# Designing a nanobody against a DUF2442 domain-containing protein

The target is a DUF2442 domain-containing protein.

Target sequence: MLEAVPSQNVPYGADQTLFVVIDRRDKGKEIRVERYDLDTTISELVAGCFNDPIKVISFNTLEHWMKDISIDVAGEIRARCDIDGIRLPDYLSDFVESHS

Starting nanobody, numbered sequentially along the chain: QVQLQESGGGLVQPGGSLRLSCAASGFTVSSYNMYWVRQAPEKGLEWVSTIFGYSGITYYKDSVKGRFTVSRDNAKNTLYLQMNSLKPEDAAQYYCARTDNTRGRLGYRGQGTQVTVSS

Structure prediction before any mutation:
């Protein structure tokens, strides 16, 4: 879903950033879960909406870059849990430890 | 010997602007997620904005989106918060902060800088 524009001209000022969680499901299947809002992505991670998240990747089609932002997101999950006074959900332990 | 020092606070009228600075030493600001948080009297600490260390992606509490901009100058090792269209509810002591990567806590912050919005 990274190339949604059929021509080479993308409207200036359009938000072209999306966030992809690579989530490993039962039987080892890796699926891509796309979101257009970072806060939604992080909130859903903390709320347990994924099975076994492996990576979070940011794509910006306007500026033509992609980055594995898993280390940023792991740090943010830790900070959000601290601010909200909640324990890190157990299913995120491997993700957070892997990306520290 | 991580140190953070906030400055740039003051008194402004509603609708006014301020630019807060956060001078960092003992670490490189682009290596860590950096935060602006604030605390009004008799209230808990409130998250305002984040700039991701690696990617530089920024994001904001809904009530400040479009009015506040976090940025950094890596050459000066300094974090900024540009605050426009200030409202009385933005009045608070503002802190910049860094996580402790091994604990996942906002373990480092400065003494803060006071923002007062008259009216």
């Amino acid at each position: 879903m990274l190339e949604a524009v059929p021509s080479q001209n993308v409207p200036y000022g359009a938000d072209q950033t999306l966030f992809v969680v690579i989530d490993r499901r039962d039987k080892g299947k890796e699926i891509r879960v796309e979101r257009y809002d970072l806060d939604t992505t992080i909130s859903e991670l903390v709320a347990g909406c994924f099975n076994d998240p492996i990576k979070v990747i940011s794509f910006n089609t306007l500026e033509h870059w992609m980055k594995d932002i898993s280390i940023d997101v792991a740090g943010e999950i830790r900070a959000r849990c601290d601010i909200d006074g909640i324990r890190l959900p157990d299913y995120l332990s491997d993700f957070v430890e892997s990306h520290s | 010997q991580v140190q953070l020092q906030e400055s740039g606070g003051g008194l402004v009228q509603p609708g006014g602007s301020l630019r807060l600075s956060c001078a960092a030493s003992g670490f490189t600001v682009s290596s860590y997620n950096m935060y602006w948080v604030r605390q009004a009297p008799e209230k808990g600490l409130e998250w305002v904005s984040t700039i991701f260390g690696y990617s530089g992606i920024t994001y904001y509490k809904d009530s400040v989106k479009g009015r506040f901009t976090v940025s950094r100058d890596n050459a000066k090792n300094t974090l900024y918060l540009q605050m426009n269209s200030l409202k009385p509810e933005d009045a608070a002591q503002y802190y910049c902060a860094r996580t402790d990567n091994t604990r996942g806590r906002l373990g480092y912050r400065g003494q803060g800088t006071q923002v007062t919005v008259s009216s």

Every structure and binding effect described here is a computed prediction, not a measurement.

## 1. I57->F and Y59->G

In the binder's CDR2, I57 touches target I69, while Y59 lies against target L38 and D39 and hydrogen-bonds to E76 and R80. What happens if one position gains a ring and the other loses one?

Result: Predicted binding is improved, and this mutant becomes the baseline. F57 reaches target T17, F19, L38, S58 and I69, while G59 only grazes D39. Binder T50 now bonds to target E76, and framework V37 and W47 meet target I83 and R80, respectively. Covering more nonpolar surface probably helps, though neither mutation is tested alone.

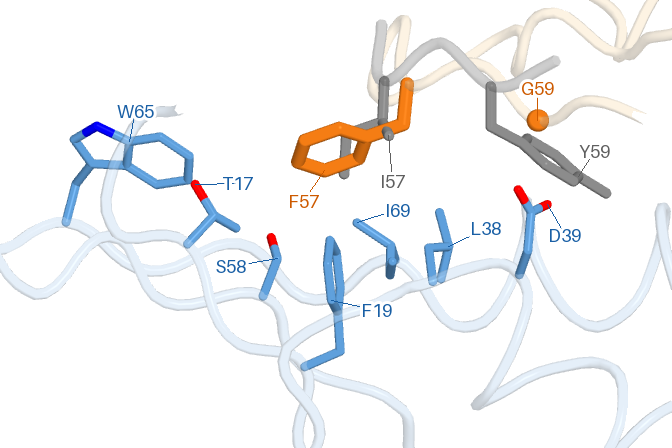
I57->F and Y59->G near target F19, L38, D39 and I69, with old side chains gray, new ones orange and target residues blue. These views use one predicted model apiece and draw its polar contacts as dashes; a bond that most other predictions lack is treated as absent in the text.

## 2. F57->T

Binder F57 covers the largely hydrophobic patch around target F19, L38 and I69. How does a small, polar threonine compare?

Result: Computed binding goes down sharply, and no reliable pose emerges. Threonine is probably too short and polar to cover the patch.

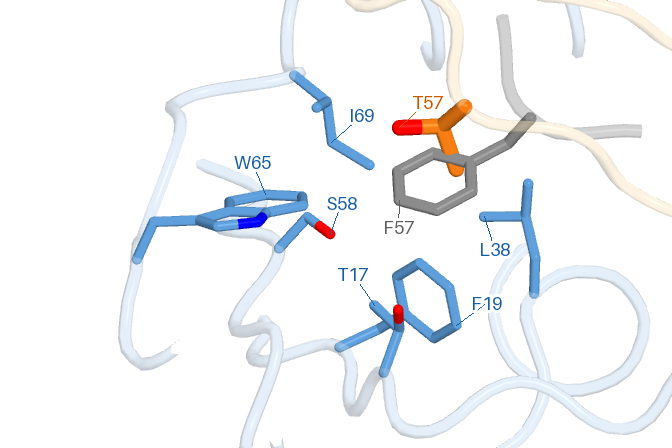
F57->T beside target F19, L38 and I69.

## 3. F57->Q and L106->Y

Glutamine replaces the binder's ring on that patch. Tyrosine replaces CDR3's L106, which touches target I83 and bonds through its backbone to D82. What should we expect?

Result: Predicted binding is greatly reduced. The binder cannot be placed with confidence, so contacts offer no explanation, though both mutations add polarity at hydrophobic sites.

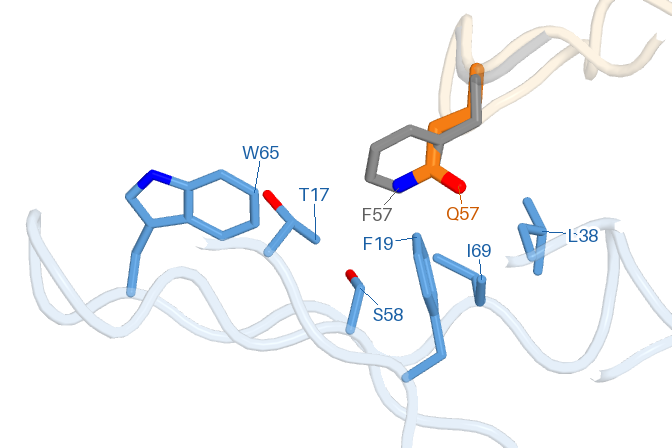
F57->Q laid onto the baseline's pose, near target F19, L38 and I69.

## 4. T50->Y and F57->V

In CDR2, T50 hydrogen-bonds to target E76, and F57 rests on the target's F19 patch. What if the first grows and the second shrinks?

Result: The pair is expected to hurt badly, and yields no dependable pose. Valine may lack reach, or tyrosine may crowd target E76.

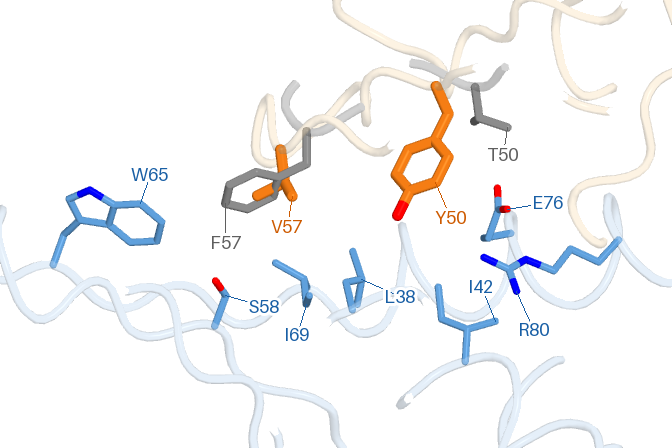
T50->Y and F57->V among target L38, I69, E76 and R80.

## 5. G53->Y and G59->K

These CDR2 glycines only brush the target, G53 at D72 and G59 at D39. What do large side chains do here?

Result: Computed binding goes far down, leaving the pose uncertain. Lysine might seem suited to an acidic neighbour, but either replacement could crowd the interface or strain the backbone.

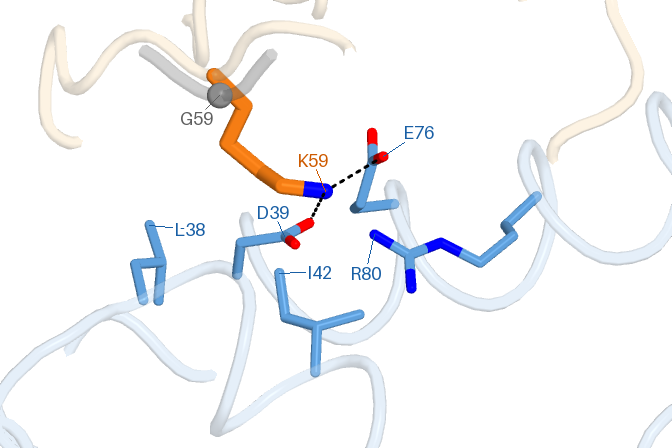
G59->K near target D39, E76 and R80.

## 6. T50->H and G104->H

Binder T50 bonds to target E76, while G104 in CDR3 skims target R78 and D82. How does histidine fare at both?

Result: Predicted binding is much reduced. H50 keeps the bond to target E76 and H104 adds one to R78, but framework V37, W47 and Y60 lose contacts with target I83, R80 and D39, respectively. The new bond may come at the cost of the framework's fit.

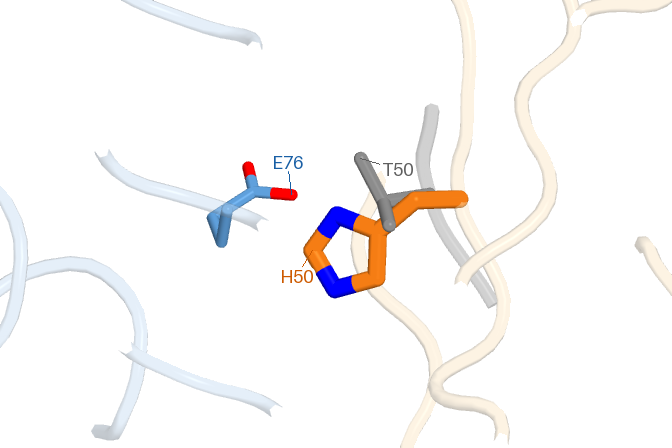
T50->H beside target E76.

## 7. S55->V

S55 in CDR2 hydrogen-bonds to target D72 through both side chain and backbone. What does valine change?

Result: Computed binding goes down. V55 makes no lasting target contact, and binder Y54 also loses its backbone bond to target D72. The branched side chain may sit poorly in this loop, giving up bonds without enough in return.

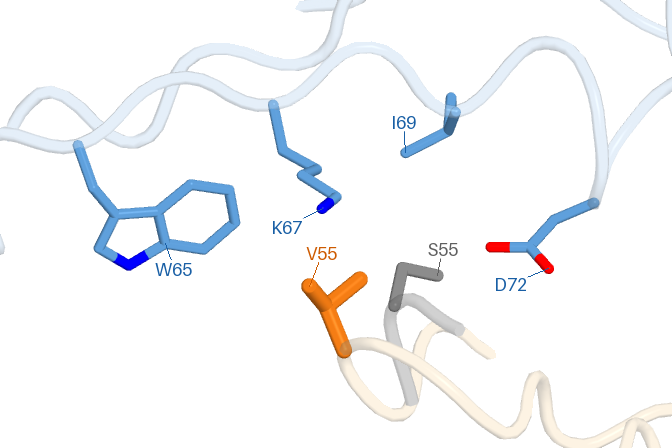
S55->V near target K67, I69 and D72.

## 8. R103->D

R103 in CDR3 makes only glancing contact with target R78 and E97. Does reversing its charge matter?

Result: The mutation is expected to help, and it joins the baseline. D103 still only grazes target R78, while binder Y35 regains a hydrogen bond to target E76 that the starting design had. Relief of repulsion from target R78 is a plausible reason, since charges interact without touching.

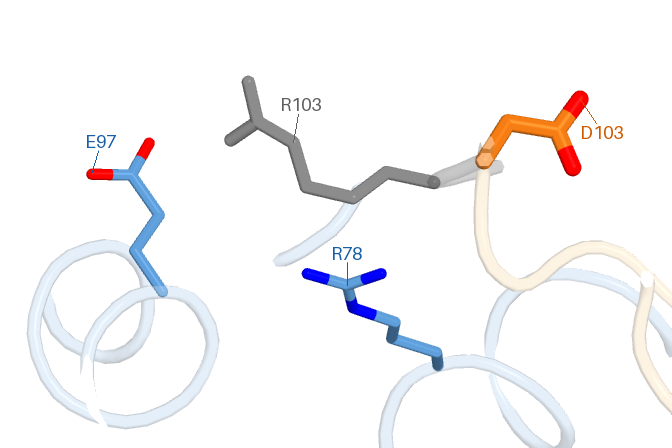
R103->D with target R78 and E97.

## 9. T50->D and S55->Y

Binder T50 and S55 hydrogen-bond to target E76 and D72, respectively. What follows from replacing both?

Result: Predicted binding is essentially unchanged, so the baseline stays. D50 puts a negative charge near target E76, and Y55 trades the D72 bonds for contact with target K67 and I69. Binder W47 gains a backbone bond to target D84. Gains and losses may cancel.

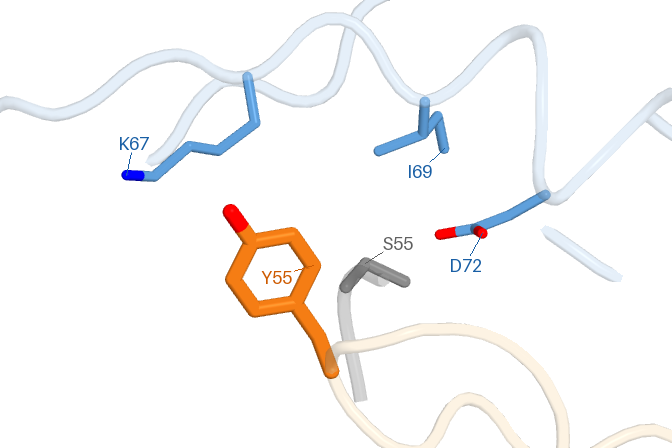
S55->Y beside target K67, I69 and D72.

## 10. L106->Y

Binder L106 sits against a target helix, touching I83 and bonding through its backbone to D82. What does tyrosine do on its own?

Result: Computed binding goes down steeply. Y106 loses both interactions and merely brushes target D82. A long, rigid ring probably cannot settle where leucine does.

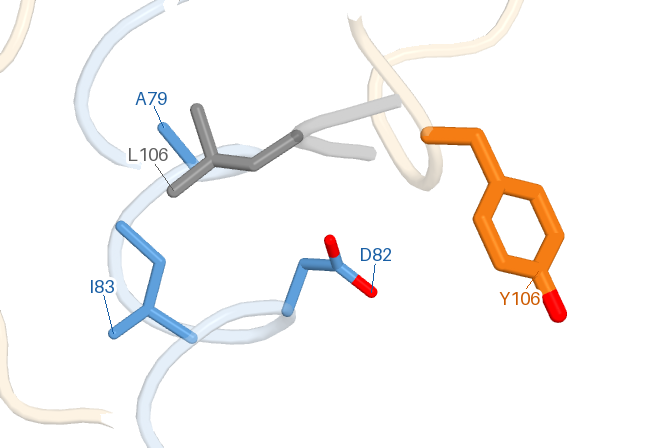
L106->Y near target A79, D82 and I83.

## 11. S55->D and G59->K

Binder S55 bonds to target D72, and G59 lies just within reach of target D39. How do charges fare at these positions?

Result: Predicted binding is severely reduced, with no trustworthy pose. Aspartate may repel target D72. Lysine at 59 also appears in mutant 5, which casts suspicion on it without isolating its effect.

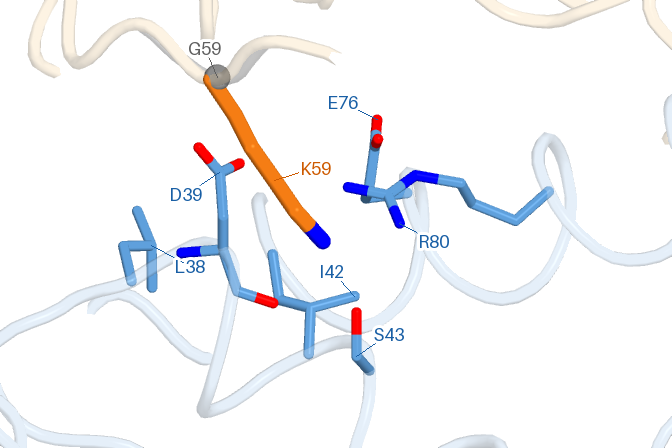
G59->K laid onto the baseline's pose, near target D39, E76 and R80.

## 12. Y35->R and F57->M

Y35 in CDR1 bonds to target E76 and the backbone of G75, and touches A79. Binder F57 covers the hydrophobic patch. How do longer, flexible replacements compare?

Result: Together they are expected to hurt. R35 forms a salt bridge with target E76, and M57 keeps target F19, L38 and I69 but loses T17 and S58. Binder N33 and Y54 lose bonds to target D72. The salt bridge apparently cannot offset a looser fit.

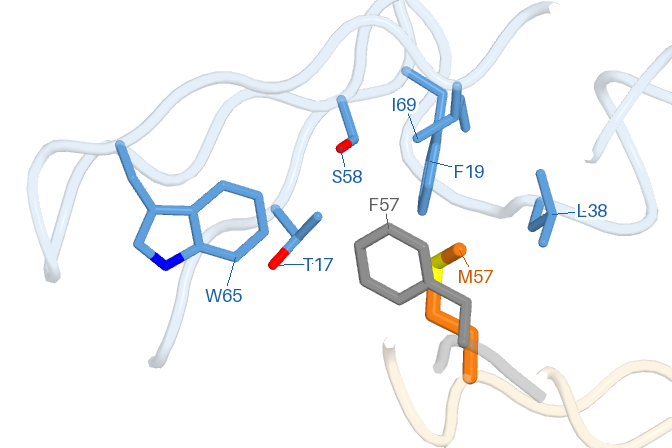
F57->M among target T17, F19, L38, S58 and I69.

## 13. Y54->N and S55->G

In CDR2, Y54 leans on target K67 and I71, and both it and S55 bond to target D72. What if both shrink?

Result: Computed binding goes down by a large margin. The pose shifts, both new residues make only faint contact, and binder F52 and F57 lose target L38 and T17, respectively. The Y54 ring may help position the loop.

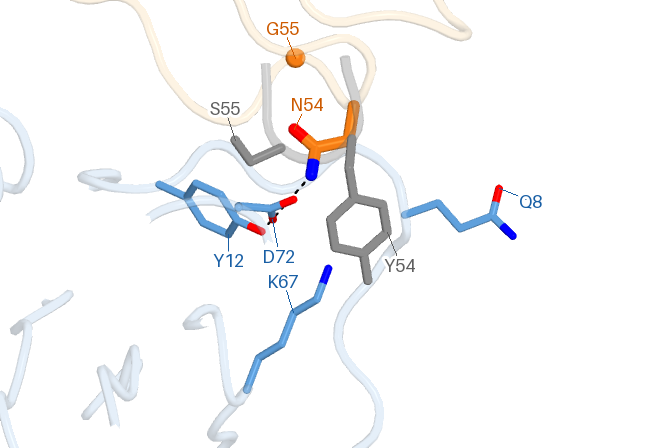
Y54->N and S55->G near target Q8, Y12, K67 and D72, with the old binder laid onto the new pose.

## 14. L106->N

Binder L106 contacts target D82 and I83. What happens with asparagine, similar in size but polar?

Result: Predicted binding is reduced, and N106 holds no stable contact. Together with mutant 10, this suggests that the site beside target I83 favors both leucine's shape and its nonpolar character.

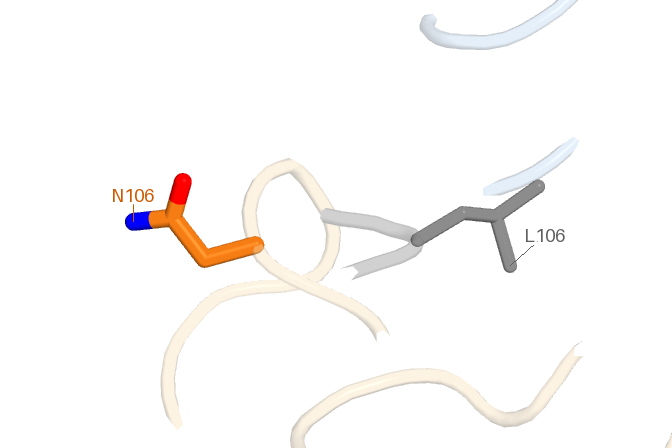
L106->N, with the old binder laid onto the new pose and no target residue close enough to draw.

## 15. S55->G and T102->N

Binder S55 bonds to target D72, whereas T102 in CDR3 has no persistent target contact. What does this pair do?

Result: Computed binding goes up, and both mutations enter the baseline. Neither new residue steadily touches the target, and several contacts with target D72 disappear. However, binder Y54 now bonds to target S58, framework L45 meets target I83, and W47 gains a backbone bond to target D84. Glycine may let the binder settle differently, but the credit cannot be divided.

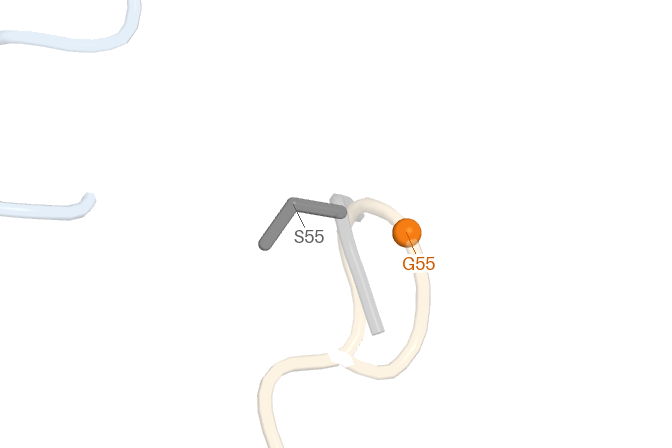
S55->G, with the old binder laid onto the new pose and no target residue close enough to draw.

## 16. Y54->T and N102->W

Binder Y54 bonds to target S58 and rests against K67 and I69, while binder N102 has no regular partner. What if the first loses its ring and the second becomes aromatic?

Result: Predicted binding is greatly reduced. T54 bonds to target D72 instead of S58, and W102 finds no steady contact. Binder Y35 loses target E76, and V37 loses target I83. As in mutant 13, the missing Y54 ring may matter, though it is never removed alone.

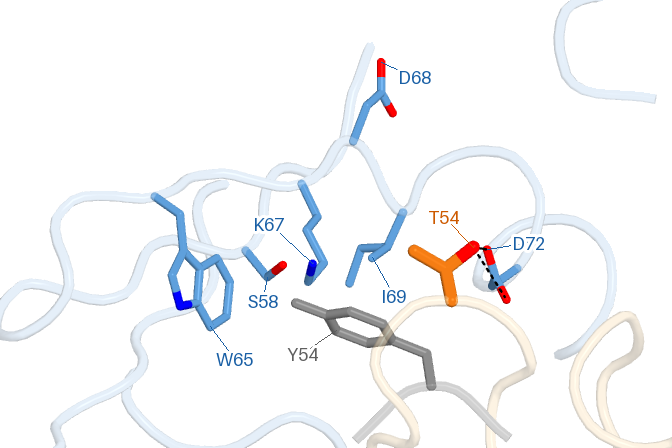
Y54->T near target S58, K67, I69 and D72.

## What this target wants

The best design is mutant 15, which carries S55->G, I57->F, Y59->G, T102->N and R103->D. Its predicted binding is greatly improved over the start, and its interface is modelled with confidence.

Final sequence: QVQLQESGGGLVQPGGSLRLSCAASGFTVSSYNMYWVRQAPEKGLEWVSTIFGYGGFTGYKDSVKGRFTVSRDNAKNTLYLQMNSLKPEDAAQYYCARTDNNDGRLGYRGQGTQVTVSS

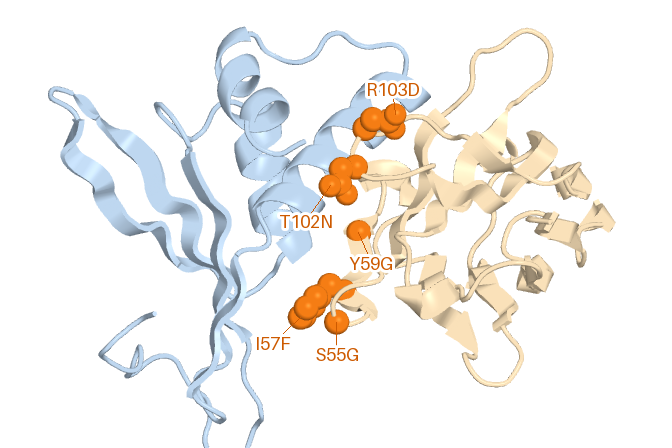
The final complex, with the target pale blue, the binder pale orange and side chains that differ from the start as orange spheres.

The predictions most clearly favor phenylalanine at binder position 57, against target T17, F19 and L38, and leucine at 106, against target I83. Binder Y35, V37, L45 and W47 also gather around that isoleucine, so the framework carries part of the interface.

Among the binder's other aromatic residues, F52 meets target L38 and I42, and Y54 meets target S58, K67 and I69. The hydroxyl-bearing Y35 and T50 bond to target E76, while framework Y60 and K65 hold target D39 through a backbone bond and a salt bridge. Aspartate is preferred to arginine at 103, near target R78. Glycine appears to suit 55 and 59, though each arrives with another mutation.

The predictions argue against small or polar residues at 57, tyrosine or asparagine at 106, and valine at 55. Paired mutations also caution, less firmly, against rings at 50, lysine at 59 and removing Y54. A new hydrogen bond or salt bridge is not expected to help if the surrounding fit suffers.